# Shaping a nanobody against a metal-dependent phosphohydrolase

The target, a metal-dependent phosphohydrolase from Eubacteriaceae: MNRVMKVEGLLLEKIRYYDDKEFEREYPIDFEIVHMSSSAAIGRILAKKRGVNSEIASIACILHDYGRIVTGLQENHASAAYEPVKSILEECGNFTEEEIETIATAAKNHSSKNIIGEPIDEIVKDADVFDCWQYDIPMKRPEQKIRLEKVIKELI

The starting binder, a 125-residue nanobody: QVQLVESGGGVVQPGRSLRLSCAASGSTSGIDDMGWYRQAPGKQRELVASIDVSSGSTNYADSVKGRFTISRDNSKNTMYLQMNSLKPEDTAVYYCYAAGWANYKGGSKVFAIYWGQGTQVTVSS

This is the structural model for those sequences.
Amino acid sequence: MNRVMKVEGLLLEKIRYYDDKEFEREYPIDFEIVHMSSSAAIGRILAKKRGVNSEIASIACILHDYGRIVTGLQENHASAAYEPVKSILEECGNFTEEEIETIATAAKNHSSKNIIGEPIDEIVKDADVFDCWQYDIPMKRPEQKIRLEKVIKELI
Amino acid sequence: QVQLVESGGGVVQPGRSLRLSCAASGSTSGIDDMGWYRQAPGKQRELVASIDVSSGSTNYADSVKGRFTISRDNSKNTMYLQMNSLKPEDTAVYYCYAAGWANYKGGSKVFAIYWGQGTQVTVSS
Repeated sequence: MNRVMKVEGLLLEKIRYYDDKEFEREYPIDFEIVHMSSSAAIGRILAKKRGVNSEIASIACILHDYGRIVTGLQENHASAAYEPVKSILEECGNFTEEEIETIATAAKNHSSKNIIGEPIDEIVKDADVFDCWQYDIPMKRPEQKIRLEKVIKELI
Repeated sequence: QVQLVESGGGVVQPGRSLRLSCAASGSTSGIDDMGWYRQAPGKQRELVASIDVSSGSTNYADSVKGRFTISRDNSKNTMYLQMNSLKPEDTAVYYCYAAGWANYKGGSKVFAIYWGQGTQVTVSS
């Protein structure tokens, strides 16, 4: 089983721990899982178009909102993702320290849509806004709208 | 499972003080971090203060630095938020939280955050 499948399987198992937590969530956890999985498909496509490692991009997208699952916070959740993402990658195994740092940093930074980061960071941010748009989720911030317009031109 | 019980909220005049308490009970051995968030009507829940359980290192939101102090009691599962020089903009529901690693199915580790029910602080004339 490849690393993408192993990470997704481990995430799906761990996510069930949070089912009975007393958080008021904007979306059910099951939708959060769907969003992370569909954003990973978009991220893989973007990585192939841009010549970036599509395996790492896919994994970063799968894990990008884990901080929201863990904390229950809709905003300001991205910075909380770093340690939980590192932990799941370490448990999964067969990742280098550099790969773990890249993926955890991309998850941490993904809500900073107005900042240009590393290629993996940009893929996660772009996949996130595109996936939200295709579910008809409104873009609330101007930087999200600007980013979305560029991603639509690239993919459509 | 960790349970958190807040106390100490109330109505006070601007410039006065309140002290919030948060007692943690249950499976507390894995808690690494404790602190307070607050939520004003129509606003997002925001971090107020946190304390690292092992080191005692503290962190504060800019809006409360110099006015609020977080501390832990030596018996370890109770923390306090001393709120001095209160302003109307401090009006919010205050939630304590505790966070740390927990065991899940087959010894797998998950990062857990526990929230209290909240205590109202109202600063008004």

The site combines helices and loops. The nanobody's CDR3 loop lies across target Lys14, Tyr17, Val70 and Pro84, with hydrogen bonds from its backbone to target Lys14 and Tyr18. Beside it, framework residues Tyr37, Arg45 and Trp115 gather around target Leu73.

Numbering runs sequentially along each chain, without an antibody scheme. All structures and outcomes here are model predictions, not experimental results. Each variant is built on, and compared with, the best design so far, called the parent.

## Ser108Glu + Phe111Tyr

The predicted verdict on Ser108Glu + Phe111Tyr is greatly reduced binding. In the parent, Ser108 hydrogen-bonds to target Lys14 and Glu91, while Phe111 rests against target Val70 and Pro84. The variant cannot be placed reliably. A glutamate beside target Glu91 may be repelled, though this pair cannot separate the two edits.

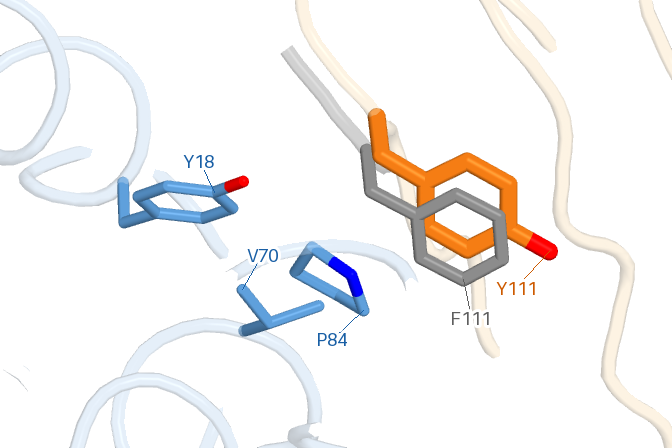
Phe111Tyr overlaid on the parent's pose, with the old side chain gray, the new one orange, and target Tyr18, Val70 and Pro84 blue. Dashes in these pictures mark polar contacts in a single prediction; the text counts only contacts that most of the models share.

## Ser108Thr + Phe111Lys

Carrying Ser108Thr + Phe111Lys, the binder is predicted to interact far more weakly than the parent, and finds no convincing pose. Threonine adds a branch at a polar contact, and lysine brings a charge to hydrophobic target Val70 and Pro84. Either could be costly.

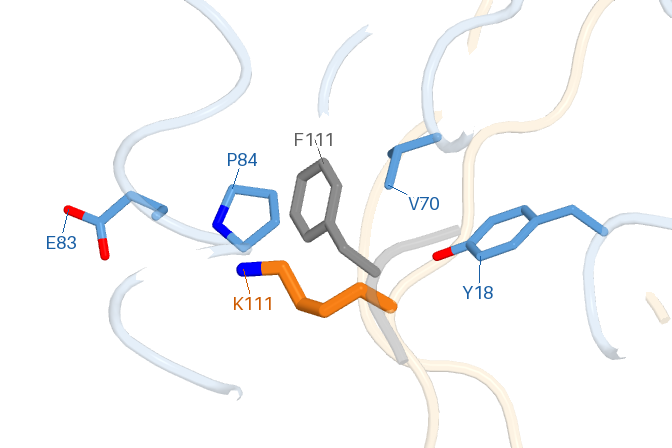
Phe111Lys overlaid on the parent's pose, with target Tyr18, Val70, Glu83 and Pro84.

## Ala112Phe + Ile113Met

My expectation from the model is that Ala112Phe + Ile113Met strengthens binding. Phe112 offers target Tyr17 an aromatic ring where alanine offered a methyl group. Met113 keeps isoleucine's contact with target Thr71 but trades Val70 for His77. Binder Tyr37 also gains packing and a hydrogen bond with that histidine, and Phe111 reaches target Ala80. Fuller packing probably explains the gain, and the pair becomes the parent.

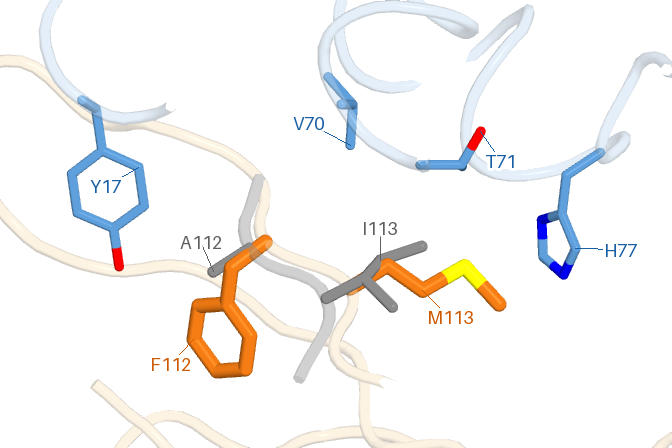
Ala112Phe and Ile113Met with target Tyr17, Val70, Thr71 and His77.

## Tyr104Phe + Lys105Leu

Under Tyr104Phe + Lys105Leu, the modelled interaction is strongly disfavoured, leaving no dependable structure. The parent's Tyr104 lies against target Lys14 and Tyr17, and its Lys105 against target Glu13. CDR3 loses both a hydroxyl and a positive charge next to an acid, and either loss might matter.

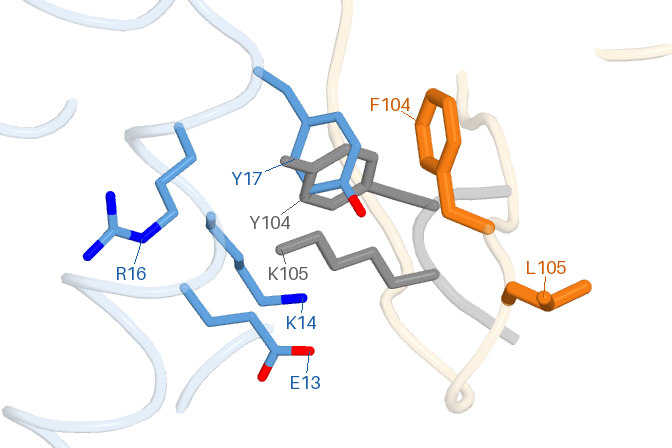
Tyr104Phe and Lys105Leu with target Glu13, Lys14, Arg16 and Tyr17.

## Phe111Trp + Phe112Ile

For Phe111Trp + Phe112Ile, the computed verdict is much weaker binding, with the pose unresolved. Tryptophan may be too bulky for the space Phe111 occupies against target Val70, Ala80 and Pro84, while isoleucine removes the ring facing target Tyr17.

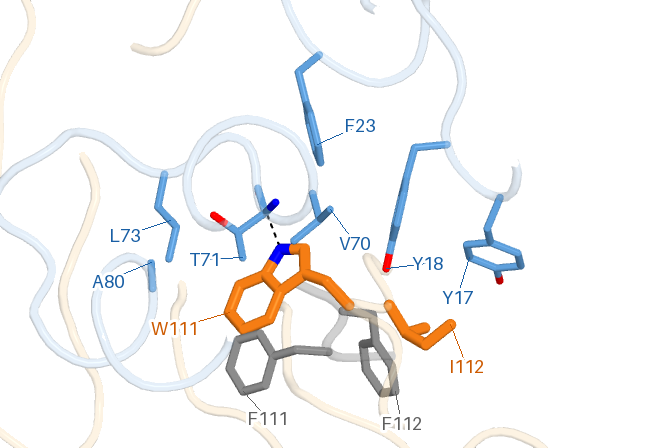
Phe111Trp and Phe112Ile with target residues including Tyr17, Tyr18, Val70 and Ala80.

## Phe111Tyr

With Phe111Tyr alone, the binder forms a stronger predicted interaction than the parent. Tyr111 keeps the backbone hydrogen bond to target Tyr18 and the packing against target Val70, Ala80 and Pro84, and adds target Ser79. The hydroxyl seems to extend the ring toward a polar rim of this hydrophobic patch.

The edit is carried forward. It also casts suspicion on Ser108Glu in the first variant, although the parent there was different.

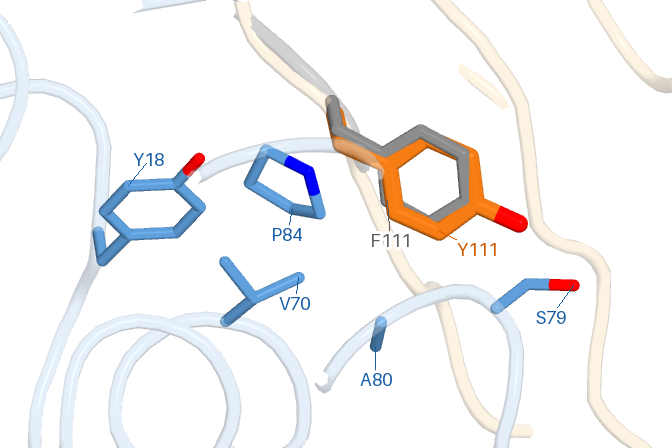
Phe111Tyr with target Tyr18, Val70, Ser79, Ala80 and Pro84.

## Lys105Trp + Ser108Asp + Tyr111Gly

I expect Lys105Trp + Ser108Asp + Tyr111Gly to weaken binding severely. No trustworthy pose emerges, and the old contacts suggest several causes. Glycine strips the ring from the patch around target Pro84, aspartate puts an acid near target Glu91, and tryptophan removes the charge beside target Glu13.

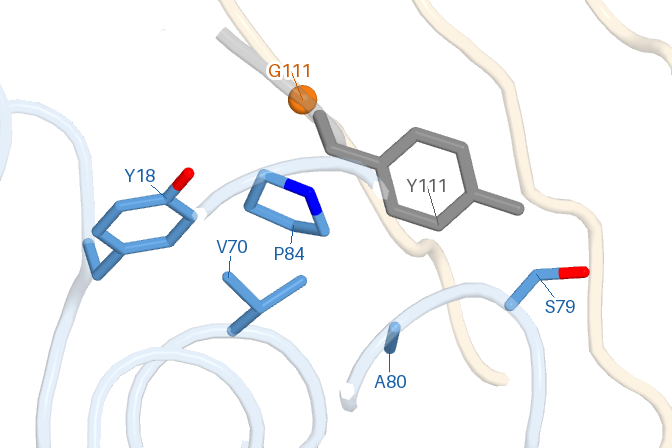
Tyr111Gly overlaid on the parent's pose, with target Tyr18, Val70, Ser79, Ala80 and Pro84.

## Ser108Ile

With Ser108Ile, interaction is predicted to be heavily disfavoured. This single CDR3 edit is enough to leave the binder without a reliable placement. Isoleucine's side chain cannot make serine's hydrogen bonds to target Lys14 and Glu91, and its hydrophobic bulk probably fits poorly between those charges.

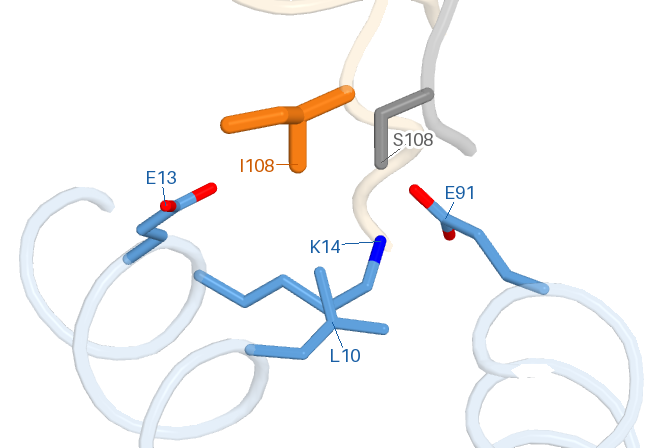
Ser108Ile with target Leu10, Glu13, Lys14 and Glu91.

## Asp32Ile + Gly107Arg

The modelled verdict on Asp32Ile + Gly107Arg is reduced binding. Neither position 32 in CDR1 nor 107 in CDR3 touches the target consistently, before or after. Elsewhere, binder Tyr104 gains packing with target Glu13 and a hydrogen bond to its backbone, while binder Tyr37 leaves target Leu73. These contacts do not clearly explain the decline.

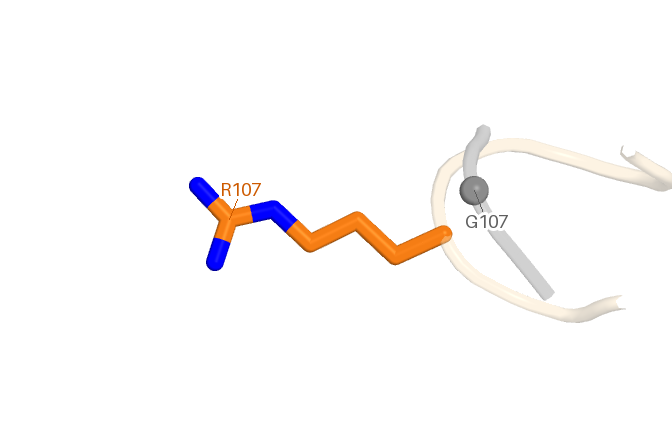
Gly107Arg, with no target residue near enough to draw.

## Tyr111Asn + Met113Ile

Carrying Tyr111Asn + Met113Ile, the binder has a far weaker computed interaction than the parent, and its position is uncertain. Asparagine is probably too short and polar to cover target Val70 and Pro84, and returning to Ile113 may give up the reach to target His77.

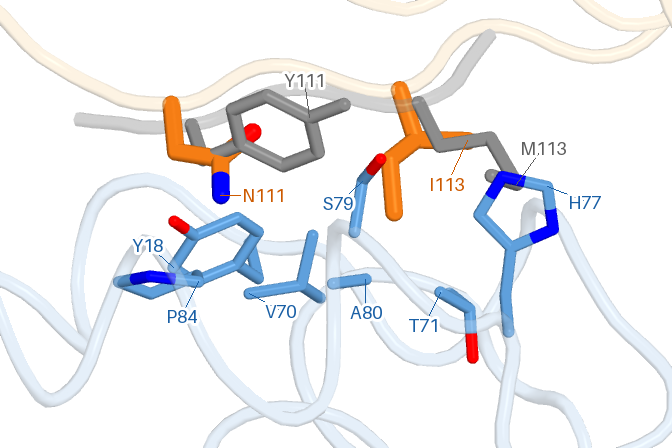
Tyr111Asn and Met113Ile overlaid on the parent's pose, with target residues including Val70, Thr71, His77 and Pro84.

## Tyr97Lys + Ser108Gly

My reading of the prediction is that Tyr97Lys + Ser108Gly weakens binding greatly. There is no firm pose to inspect, but lysine replaces a ring at the base of CDR3 that leans on target His77. Glycine removes the hydroxyl near target Lys14 and Glu91 and may also loosen the loop.

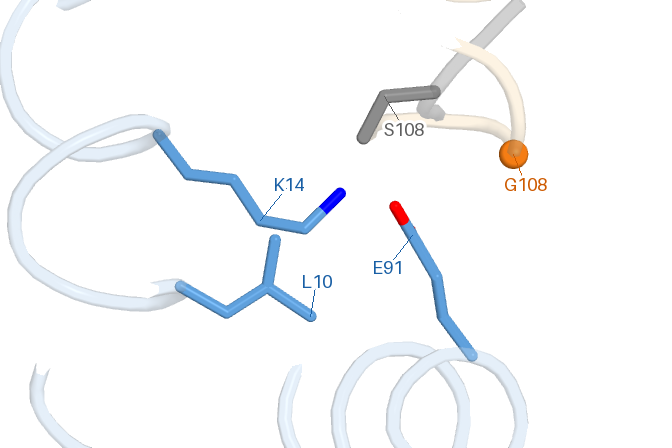
Ser108Gly overlaid on the parent's pose, with target Leu10, Lys14 and Glu91.

## Tyr97Ser + Tyr111His + Phe112His

Under Tyr97Ser + Tyr111His + Phe112His, predicted binding is sharply disfavoured, with no settled pose. The parent's rings at these positions meet target His77, the Val70 patch and Tyr17, respectively. Smaller, more polar replacements probably sacrifice too much packing at once.

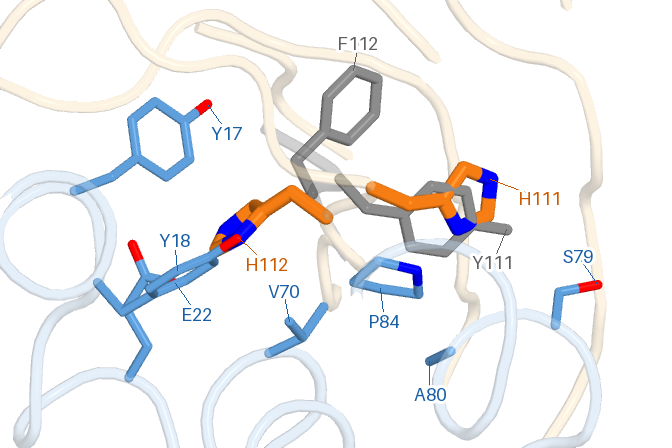
Tyr111His and Phe112His overlaid on the parent's pose, with target residues including Tyr17, Tyr18, Val70 and Pro84.

## Tyr111Leu + Met113Ile

The verdict on Tyr111Leu + Met113Ile is reduced predicted binding. The nanobody docks differently, with Leu111 against target Lys150 and Ile113 against target Glu143, Ile146 and Arg147. Both positions abandon their partners around target Val70 and Thr71, suggesting that hydrophobicity alone does not hold the loop there. The parent stays.

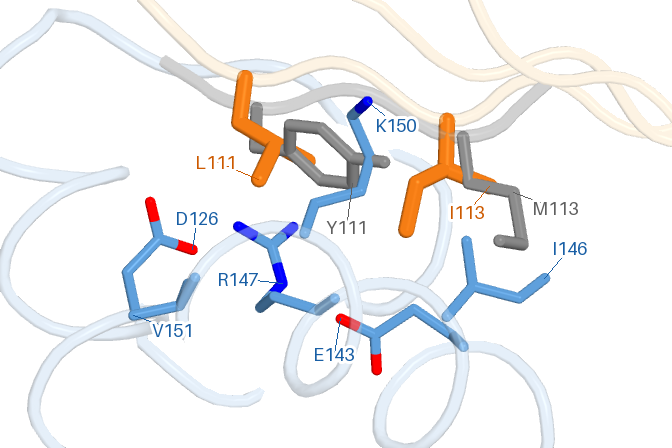
Tyr111Leu and Met113Ile, with the parent overlaid on the variant's pose near target Glu143, Ile146, Arg147 and Lys150.

## Asp32Ile + Asp33Glu + Ala99Tyr

Carrying Asp32Ile + Asp33Glu + Ala99Tyr, the nanobody is modelled to bind more strongly than the parent, in a shifted pose. Where Ala99 made no lasting contact, Tyr99 lies against target Val70 and Thr71 and hydrogen-bonds to the backbone of target Ala80. In CDR1, Ile32 now touches target Glu83, while Glu33 loses aspartate's hydrogen bond to target His77.

Binder Tyr111 takes over target Glu83 and Ser87 from binder Trp101, Phe112 adds target Tyr18, and framework Arg45 leaves target Leu73. Filling unused space with Tyr99 is an attractive explanation, but no variant isolates it. All three edits pass into the new parent.

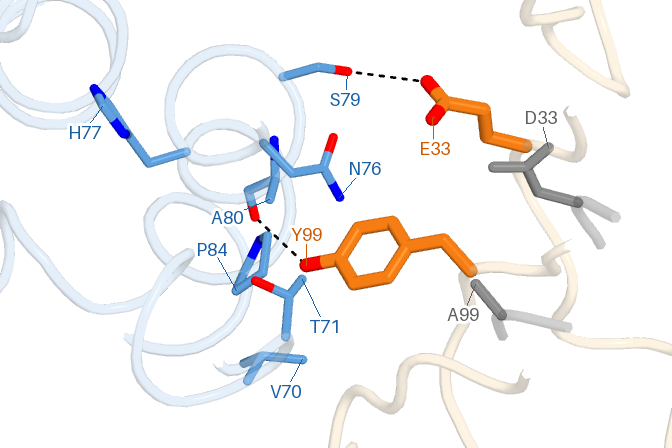
Ala99Tyr and Asp33Glu with target residues including Val70, Thr71, His77 and Ala80.

## Tyr104Asn + Met113Pro

I expect Tyr104Asn + Met113Pro to weaken binding by a wide margin. The contacts do not show why: Asn104 stays against target Tyr17 and adds a hydrogen bond to it, Pro113 keeps target Thr71 and adds Phe23, and the backbone of binder Leu47 hydrogen-bonds to target Glu75. Proline may strain the loop, or asparagine may bury less surface than the ring did.

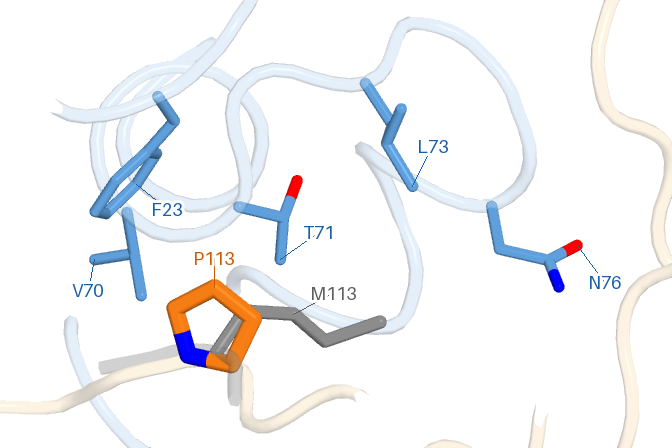
Met113Pro with target Phe23, Val70, Thr71, Leu73 and Asn76.

## Tyr104Phe + Phe112Tyr

Under Tyr104Phe + Phe112Tyr, interaction is predicted to be favoured, and this variant becomes the parent. The ring at 104 moves from target Tyr17 to Glu13 and Lys14. Tyr112 only grazes target Tyr17 and Val70, whereas Phe112 sat against target Tyr17 and Tyr18.

The benefit may be indirect, since binder Glu33 and Tyr37 both gain hydrogen bonds to target His77, with Tyr37 packing there too. Against that, Ile32 loses target Glu83, and Tyr99 loses target Thr71 and its bond to the Ala80 backbone. Phe104 is evidently tolerated here, so its earlier poor showing may reflect Lys105Leu or the different parent.

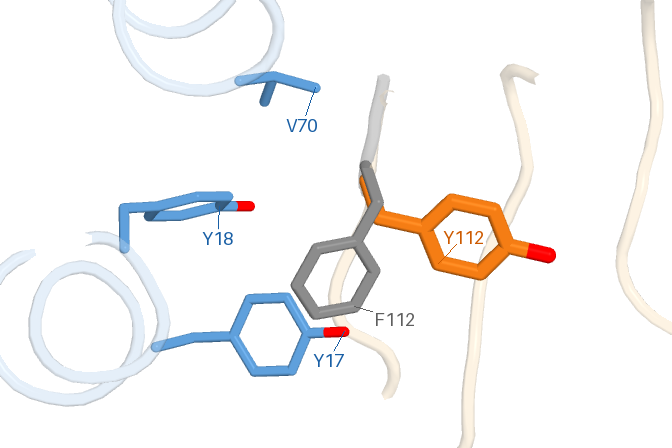
Phe112Tyr with target Tyr17, Tyr18 and Val70.

## Glu33Asp + Tyr111Phe

The computed verdict on Glu33Asp + Tyr111Phe is greatly reduced binding. Phe111 retains tyrosine's contacts, but the shorter Asp33 loses the hydrogen bond to target His77, as does binder Tyr37. Framework Gln44 and Arg45 lose packing with target Gln74 and Leu73, respectively. Aspartate reached the histidine in an earlier parent, so its length may matter only in the shifted pose. The missing hydroxyl at 111, helpful when added alone, could contribute as well.

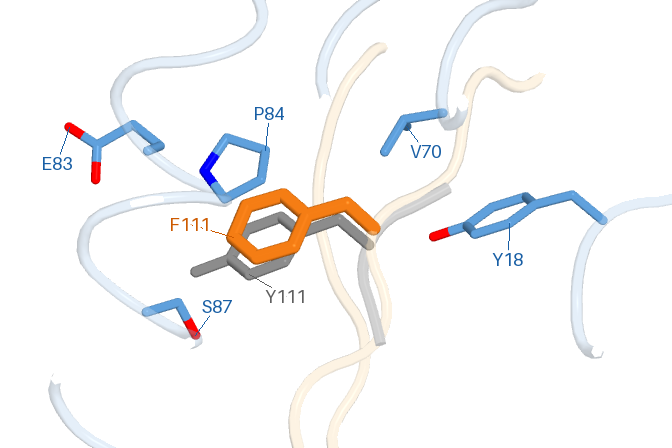
Tyr111Phe with target Tyr18, Val70, Glu83, Pro84 and Ser87.

## The resulting design

The best design is the parent established by Tyr104Phe + Phe112Tyr, predicted to bind far better than the starting nanobody. Altogether it carries Asp32Ile + Asp33Glu + Ala99Tyr + Tyr104Phe + Phe111Tyr + Ala112Tyr + Ile113Met, and its interface is modelled with confidence.

Its sequence: QVQLVESGGGVVQPGRSLRLSCAASGSTSGIIEMGWYRQAPGKQRELVASIDVSSGSTNYADSVKGRFTISRDNSKNTMYLQMNSLKPEDTAVYYCYAYGWANFKGGSKVYYMYWGQGTQVTVSS

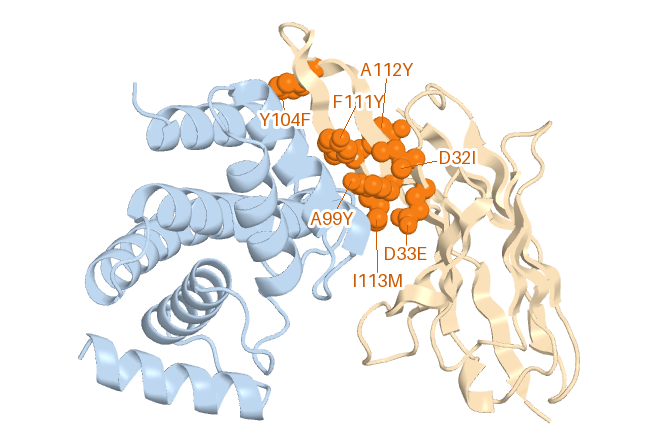
The final complex, with the target pale blue, the binder pale orange and side chains that differ from the start as orange spheres.

## What this target wants

The predictions favour a CDR3 whose backbone hydrogen-bonds to target Lys14 and Tyr18, with a small polar serine at 108 beside target Lys14 and Glu91, and tyrosine at 111 over target Val70 and Pro84. Single edits support both side-chain choices.

Combined edits suggest the rest: tyrosine at 99, which ends up hydrogen-bonded to target Glu83 and the Ser79 backbone, aromatic rings at 104 and 112, and flexible methionine at 113. The favoured arrangement surrounds target His77 with binder Glu33, Tyr37, Tyr97 and Met113, while framework Arg45 and Trp115 cover target Phe23 and Leu73.

The predictions argue against replacing Ser108 and, less directly, against small, charged or aliphatic residues at 111. Histidine or tryptophan there, proline at 113, and loss of Tyr97 or Lys105 also appear only in poorer variants, though always alongside other edits.